# Recognition of ribosomal protein S25 by a helical minibinder

A site that mixes exposed hydrocarbon with charged loops poses a double problem: a partner must cover the nonpolar groups without stripping water from charges it cannot pair. The 40S ribosomal protein S25 of Lotharella presented such a site to an 87-residue, three-helix binder. Nothing described here was measured; all structures and effects on binding were predicted.

Target sequence: MVSKKSTRKITNLNTTFSKKISNLSPMIKNDILKEIKLKKVFTSLSISCLLNIKHSIILHIIEKLMFEKHLILIQYSTKEKFYILINPDII

Starting binder sequence: PSEEEIIERVKERLNEISEAADAEVDALIEANGFKSFEELMAAYDRGEALGKRVMKRHVEIRDRAAQKMRPVIEAGLAELEELEANN

Modelled complex:
Amino acid sequence: MVSKKSTRKITNLNTTFSKKISNLSPMIKNDILKEIKLKKVFTSLSISCLLNIKHSIILHIIEKLMFEKHLILIQYSTKEKFYILINPDII
Amino acid sequence: PSEEEIIERVKERLNEISEAADAEVDALIEANGFKSFEELMAAYDRGEALGKRVMKRHVEIRDRAAQKMRPVIEAGLAELEELEANN
């Protein structure tokens, strides 16, 4: 049962729309989504380094997931952004 | 406690975890002769061995911080659910 509180948190944090990644690498996209699902709380560099995938690609997928309200940003430090997966049905 | 008090306590706790990780990363970068995170990233992007080794350590620090954040977030959500159930 998803509460109104979760929806409100998503709305307050989702301020940017970004373009979708093209259909170039569905296998790579699935690997990224699986890793995000496993970690639940993560940084973009952790995913990028673990999978050896360009950081800009990871950032683009994160922006899409935030726009679709699957992730929220924890921005409590200016040096690193942590993301939380709130909807595990991303695959 | 109120909803605002629970959320503010969680935010404060997460900030503490993040700041501790920032300090560890700053020390790591300095100890390995990099002037900044941007310099480390450039070395990593060029495929330099030191850049790769230090970046791996950087990611490990951030992953440990993320693992510390998980139970704090879960506890906060449980408190919010309990508060909602009592109202």

Each mutant carried two replacements in the binder and was compared with the reference, the best design up to that point. The starting binder was the first reference.

## The target's helical face and neighbouring strands

Tyr44Trp + Val59Leu enlarged two residues that lay against target Cys49, the valine also meeting target Ser46. With this pair, predicted binding came out far weaker than for the reference. The mutant could not be placed reliably on the target, so crowding around the cysteine was only a possible explanation.

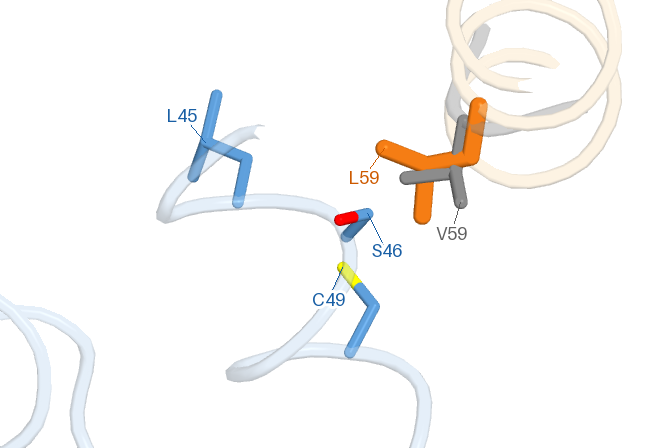
Val59Leu near target Leu45, Ser46 and Cys49, with the old side chain gray, the new one orange and target residues blue. Here and below, any dashes link polar atoms that lie close in one sampled model; the text follows the consensus of the predictions, so the two can differ.

Glu3Trp + Leu80Gln altered two positions without a stable hold on the target. According to the structural model, the pair left binding essentially unaffected. Neither new side chain engaged the target, which probably explained the indifference, and the reference was retained.

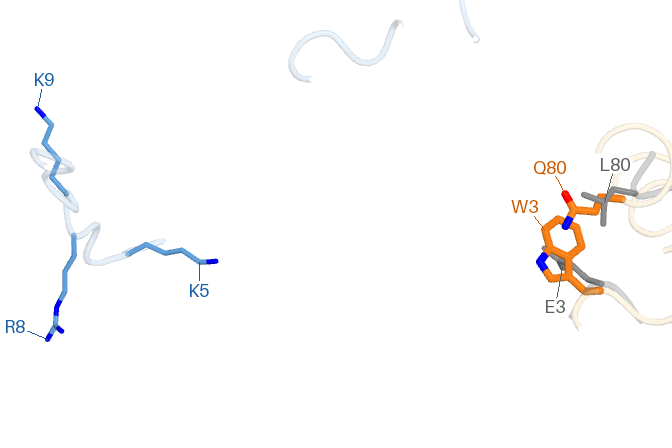
Glu3Trp + Leu80Gln, shown with target Lys5, Arg8 and Lys9.

Glu3Trp + Ala65Phe repeated the tryptophan and enlarged an alanine that rested on target Phe82. As far as predicted binding went, the combination was severely detrimental. The new phenyl ring found no lasting partner. Since Glu3Trp had been tolerated before, excess bulk at position 65 was the likelier cause.

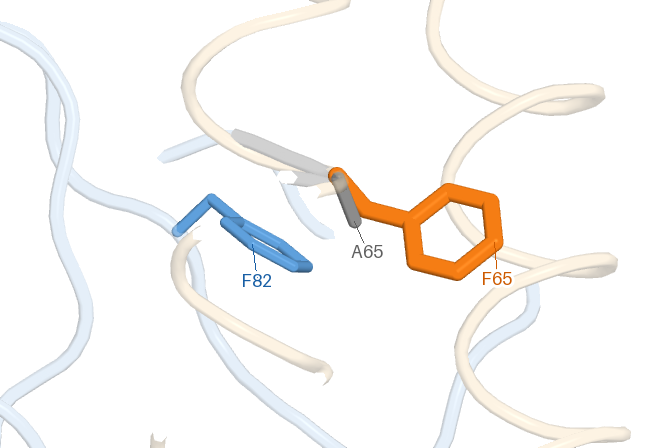
Ala65Phe beside target Phe82.

Leu14Lys + Arg70Ala replaced a leucine lying on target Ile74 and Tyr76, and an arginine lying on target Val41 and the like-charged Lys40. Computed binding came out far weaker than for the reference. Binder Lys14 hydrogen-bonded to the backbone of target Ile74, while the alanine only grazed Val41. Lost packing apparently outweighed any relief from charge repulsion.

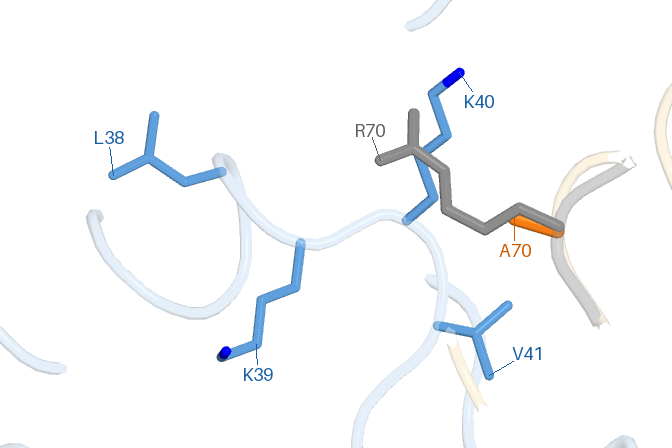
Arg70Ala with target Leu38, Lys39, Lys40 and Val41.

Asn15Arg + Asp63Tyr changed an asparagine resting on target Tyr76 and an aspartate that formed a salt bridge with target Lys39 and a hydrogen bond with target Ser46. According to the model, this greatly decreased binding. No dependable complex emerged. Tyrosine could not have supplied the aspartate's charge, although either replacement might have been responsible.

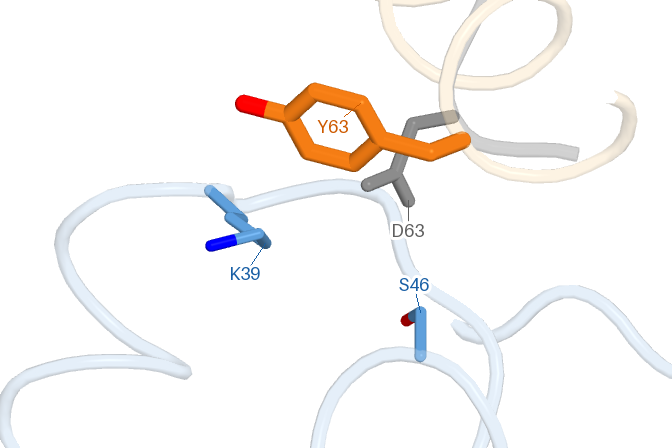
Asp63Tyr with target Lys39 and Ser46.

## Nonpolar patches at target Val41, Phe82 and Leu45

Ala66Ile + Leu77Gln changed two residues of the third helix: the alanine sat against target Val41 and Phe82, and the leucine had no regular target partner. For predicted binding, the pair was highly detrimental. The mutant's placement was uncertain. Isoleucine may have been too large for the close approach, or glutamine may have disturbed the binder's own packing.

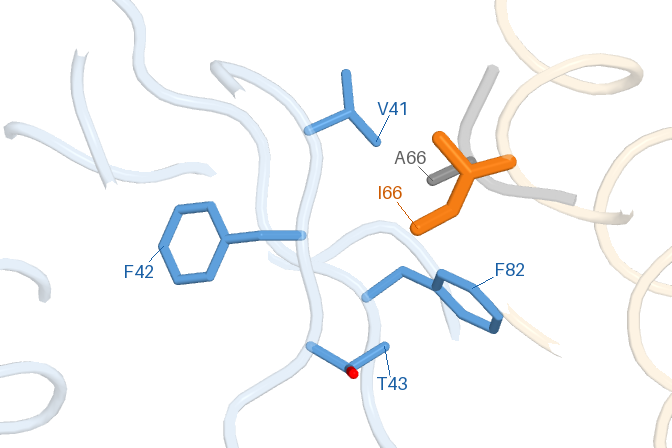
Ala66Ile with target Val41, Phe42, Thr43 and Phe82.

Met41Tyr + Glu84Asn replaced a second-helix methionine touching target Leu45 and a glutamate outside the interface. With these replacements, predicted binding came out stronger, and the mutant became the reference. The tyrosine kept the Leu45 contact, plausibly offering a broader, more rigid surface, though its effect was not isolated. Elsewhere, binder Met69 reached target Gln75 and binder Glu74 formed a salt bridge with target Lys40.

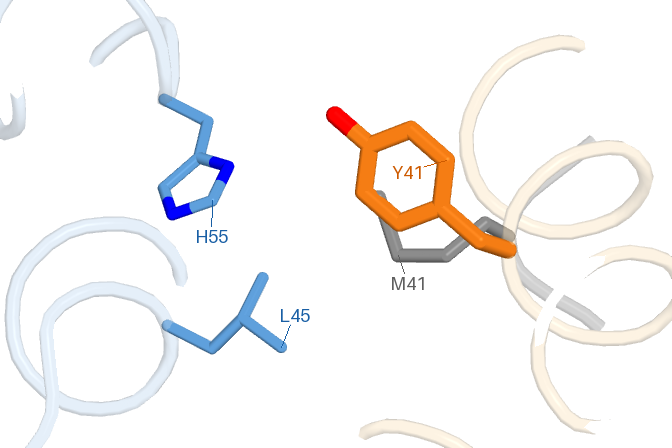
Met41Tyr with target Leu45 and His55.

Ala66Val + Met69Gln altered two residues covering target Val41 and Phe82, the methionine also touching target Gln75. According to the structural model, the pair decreased binding. Valine kept the alanine's partners, but glutamine merely brushed Phe82, and binder Ala65 lost that ring. Poorer coverage of the nonpolar patch seemed to outweigh new hydrogen bonds to target His55 and Ser48.

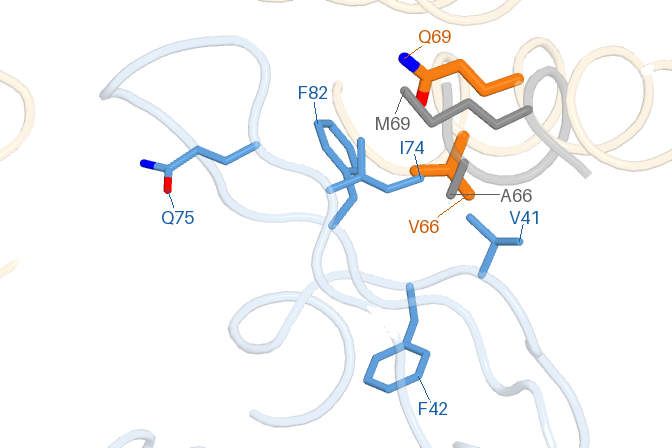
Ala66Val + Met69Gln with target Val41, Gln75 and Phe82.

Val59Gly + Ala66Gly removed side chains that met target Leu45, Ser46 and Cys49 in the first case and target Val41 and Phe82 in the second. As far as modelled binding went, this was severely detrimental. Only glancing contacts remained at both positions, and binder Tyr41 and Tyr44 lost packing too. Glycine probably left gaps and may also have loosened the helix.

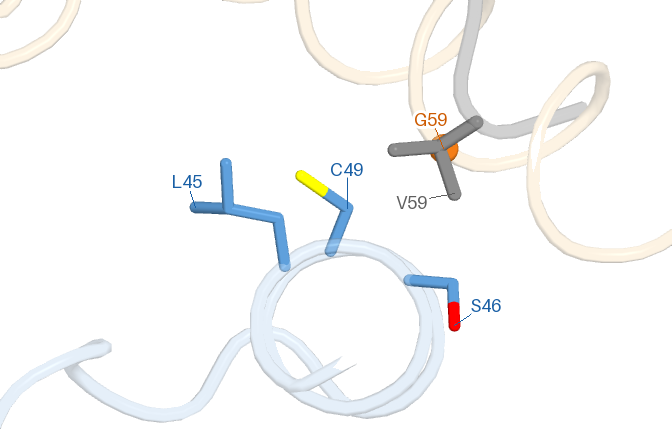
Val59Gly with target Leu45, Ser46 and Cys49.

Tyr44Leu + Met69Ile put branched aliphatic groups in place of the ring on target Cys49 and the flexible chain across target Val41, Gln75 and Phe82. Predicted binding came out far weaker than for the reference. No trustworthy arrangement was found, leaving the cause open, but hydrophobicity alone seemed insufficient without a suitable shape.

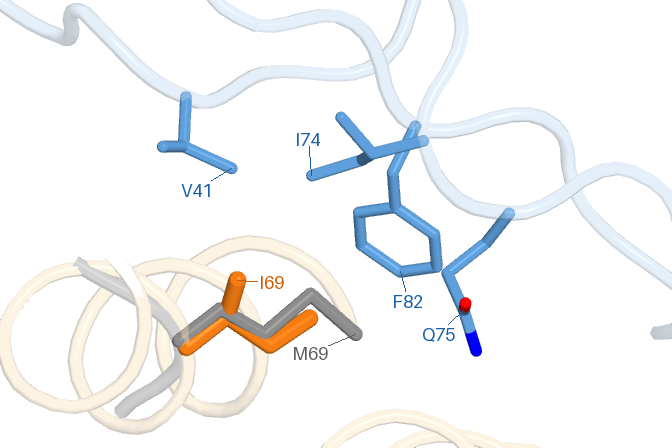
Met69Ile with target Val41, Ile74, Gln75 and Phe82, the mutant superimposed on the reference pose.

Met55Ala + Glu74Arg shortened a methionine that skimmed target Cys49 and reversed the charge paired with target Lys40. The model indicated a large decrease in binding. Alanine lightly touched target Leu45 and Cys49, arginine found no stable partner, and binder Asp63 lost its bridge to target Lys39. Poorer charge pairing with the adjacent lysines was a plausible contributor.

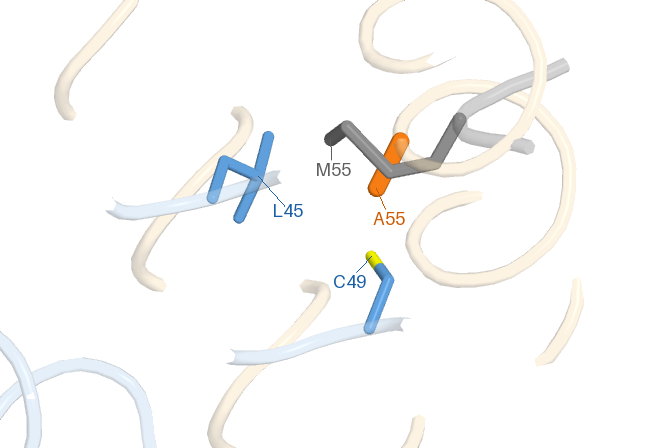
Met55Ala with target Leu45 and Cys49.

## The rim at target Lys40, His55, Lys79 and Glu80

Asp26Gln + His58Tyr neutralized the salt-bridge partner of target Lys79 and enlarged a histidine in marginal contact with target Leu45 and Glu80. For predicted binding, the pair was about neutral, and it was not kept. Glutamine disengaged, while tyrosine hydrogen-bonded to Glu80 and the first helix gained packing on target Tyr76. Gains and losses may have cancelled.

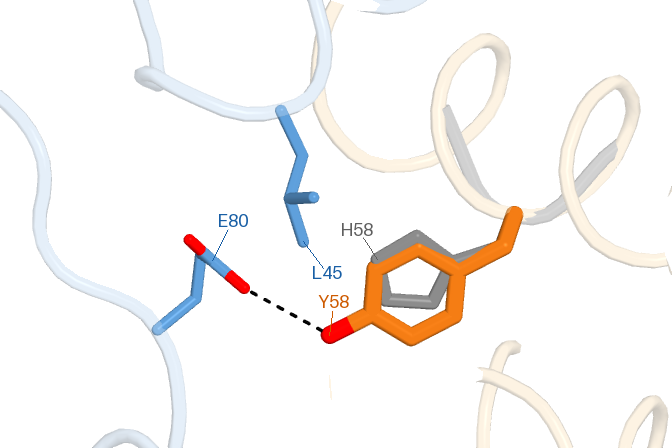
His58Tyr with target Leu45 and Glu80.

Tyr41Trp + Glu74Tyr enlarged the ring on target Leu45 and replaced the carboxylate paired with target Lys40. With both, computed binding came out weaker than for the reference. Tryptophan spanned target Leu45 and His55, but the new tyrosine hardly reached Lys40, and binder Met69 left target Val41 and Gln75. The larger ring apparently did not offset those losses.

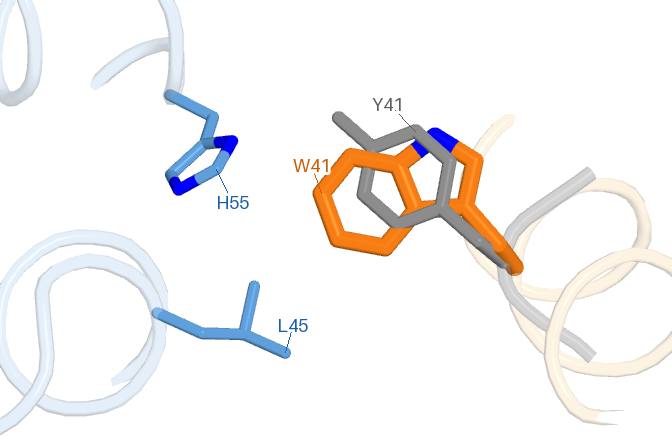
Tyr41Trp with target Leu45 and His55.

Asp26Glu + Phe37Tyr lengthened the acid bridging to target Lys79 and added a hydroxyl to a ring on target Leu45. According to the structural model, the pair decreased binding. Both contacts survived, so the local chemistry offered little explanation. Farther away, binder Met69 lost target Gln75 and the bridge to target Lys40 opened, perhaps reflecting a subtle change in seating.

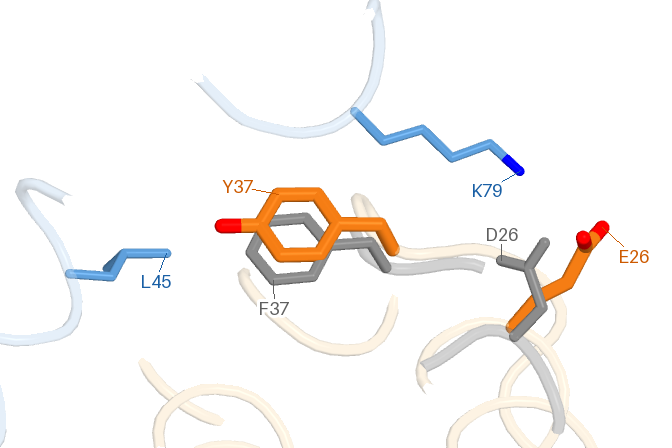
Asp26Glu + Phe37Tyr with target Leu45 and Lys79.

Arg62Tyr + Glu74Tyr replaced an arginine lying against target Glu80 and, again, the partner of target Lys40. As far as predicted binding went, this was roughly neutral, and the reference stood. Binder Tyr62 covered target Glu80 and Phe82, while binder Tyr74 made only faint contacts. Added coverage of Phe82 may have compensated for the missing salt bridge.

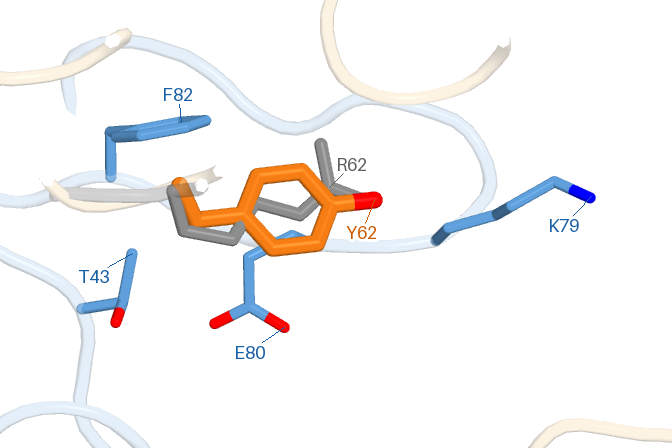
Arg62Tyr with target Thr43, Lys79, Glu80 and Phe82.

## The target's Gln75–Phe82 segment and the adjoining helices

Tyr41His + Arg62Lys placed a smaller, more polar ring at the contact with target Leu45 and a different cation at the contact with target Glu80. Predicted binding came out far weaker than for the reference. Histidine scarcely touched target Leu45 and His55, and lysine lay on target Phe82. Reduced ring packing and a charge on a nonpolar patch could both have been costly.

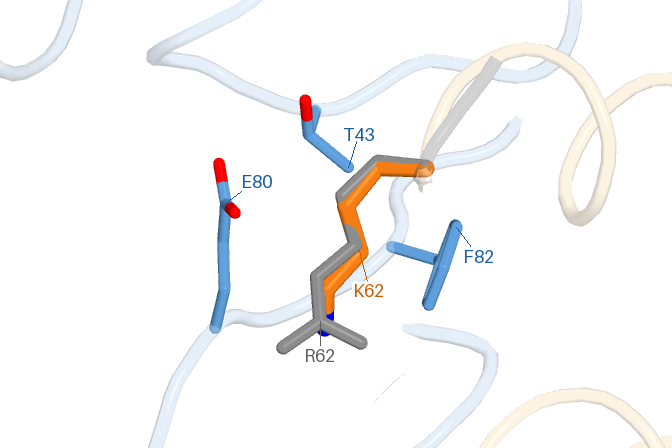
Arg62Lys with target Thr43, Glu80 and Phe82, the reference binder superimposed on the new pose.

Ser18Val + Arg62Met replaced a first-helix serine that just reached target Gln75 and Phe82, along with the arginine on target Glu80. According to the model, the pair increased binding, and this mutant became the reference. Valine fitted against target Gln75, Ser77 and Phe82, and methionine also met Phe82. Binder Asp22 gained hydrogen bonds to target Thr78, and binder Val25 reached target Lys79. Enclosing the phenyl ring with nonpolar groups probably helped, though the two contributions could not be separated.

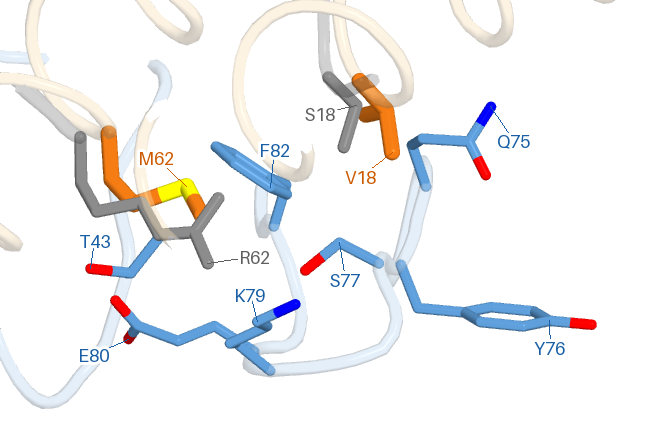
Ser18Val + Arg62Met with target Gln75, Ser77, Glu80 and Phe82.

Val25Leu + Tyr41Asp changed the valine on target Lys79 and the tyrosine that now lay on target Leu45 and His55, hydrogen-bonding to the latter. For predicted binding, the pair was severely detrimental. Neither new residue held a contact, the binder shifted, and its Val18 lost target Gln75 and Ser77. A short carboxylate was presumably a poor substitute for the ring, although the leucine may have contributed.

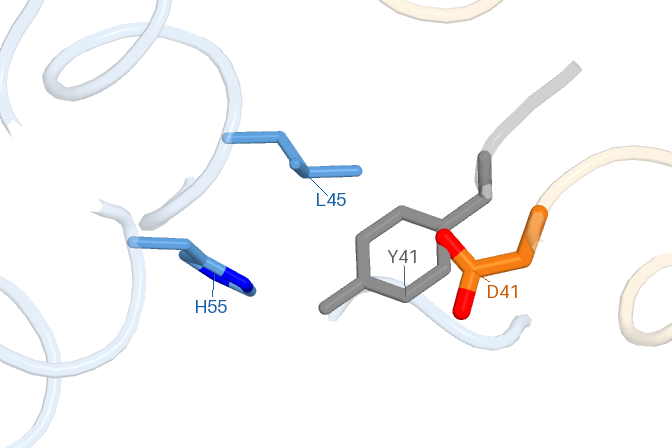
Tyr41Asp with target Leu45 and His55.

Val18Asn + Asp22Val inverted the polarity of two neighbours on the first helix: the valine against target Gln75, Ser77 and Phe82, and the aspartate hydrogen-bonded to target Ser77 and Thr78. With this exchange, computed binding came out far weaker than for the reference. Asparagine lay on target Tyr76 instead, and the new valine on target Glu80. The likely cost was losing both nonpolar packing and the hydrogen bonds to the loop.

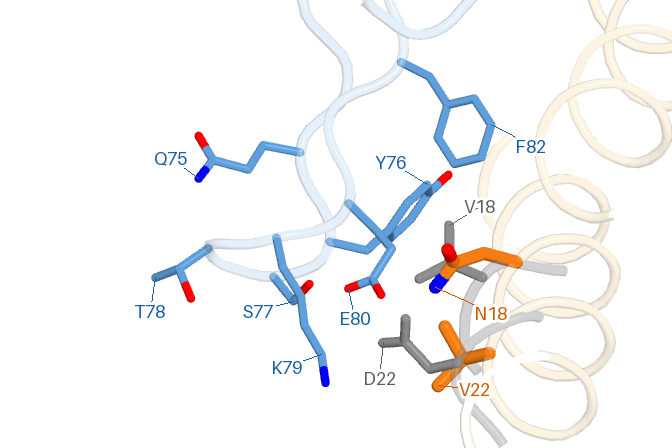
Val18Asn + Asp22Val with target Gln75, Tyr76, Ser77, Thr78, Glu80 and Phe82.

## The interface as a whole

The best design carried Ser18Val + Met41Tyr + Arg62Met + Glu84Asn. It was predicted to bind far better than the starting binder, and its interface was modelled with confidence.

Final binder sequence: PSEEEIIERVKERLNEIVEAADAEVDALIEANGFKSFEELYAAYDRGEALGKRVMKRHVEIMDRAAQKMRPVIEAGLAELEELNANN

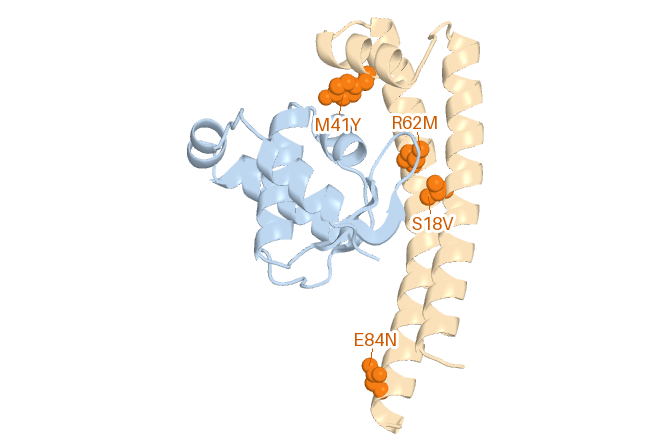
The final complex, with the target pale blue, the binder pale orange and side chains differing from the start as orange spheres.

The predictions favored a nonpolar enclosure for target Phe82, built from binder Val18, Met62 and Met69, with small alanines at 65 and 66; Ala66 and Met69 also covered target Val41. On the target's helical face, they favored binder Tyr41 against Leu45 and His55, where it offered both a ring and a hydrogen bond, supported by binder Tyr44 and Val59. Acidic side chains suited the rim: binder Asp22 at target Ser77 and Thr78, binder Asp63 at target Lys39 and Ser46, and, less strictly, binder Asp26 at target Lys79.

Because replacements came in pairs, single-position rules remained inferences. Within that limit, the predictions disfavored extra bulk at binder positions 65 and 66, glycine in the third helix's contact face, reshaping at 44 and 59, and polar amides at 18 and 69. They also argued against a smaller polar residue at 41 and against giving up the carboxylates at 22 and 63.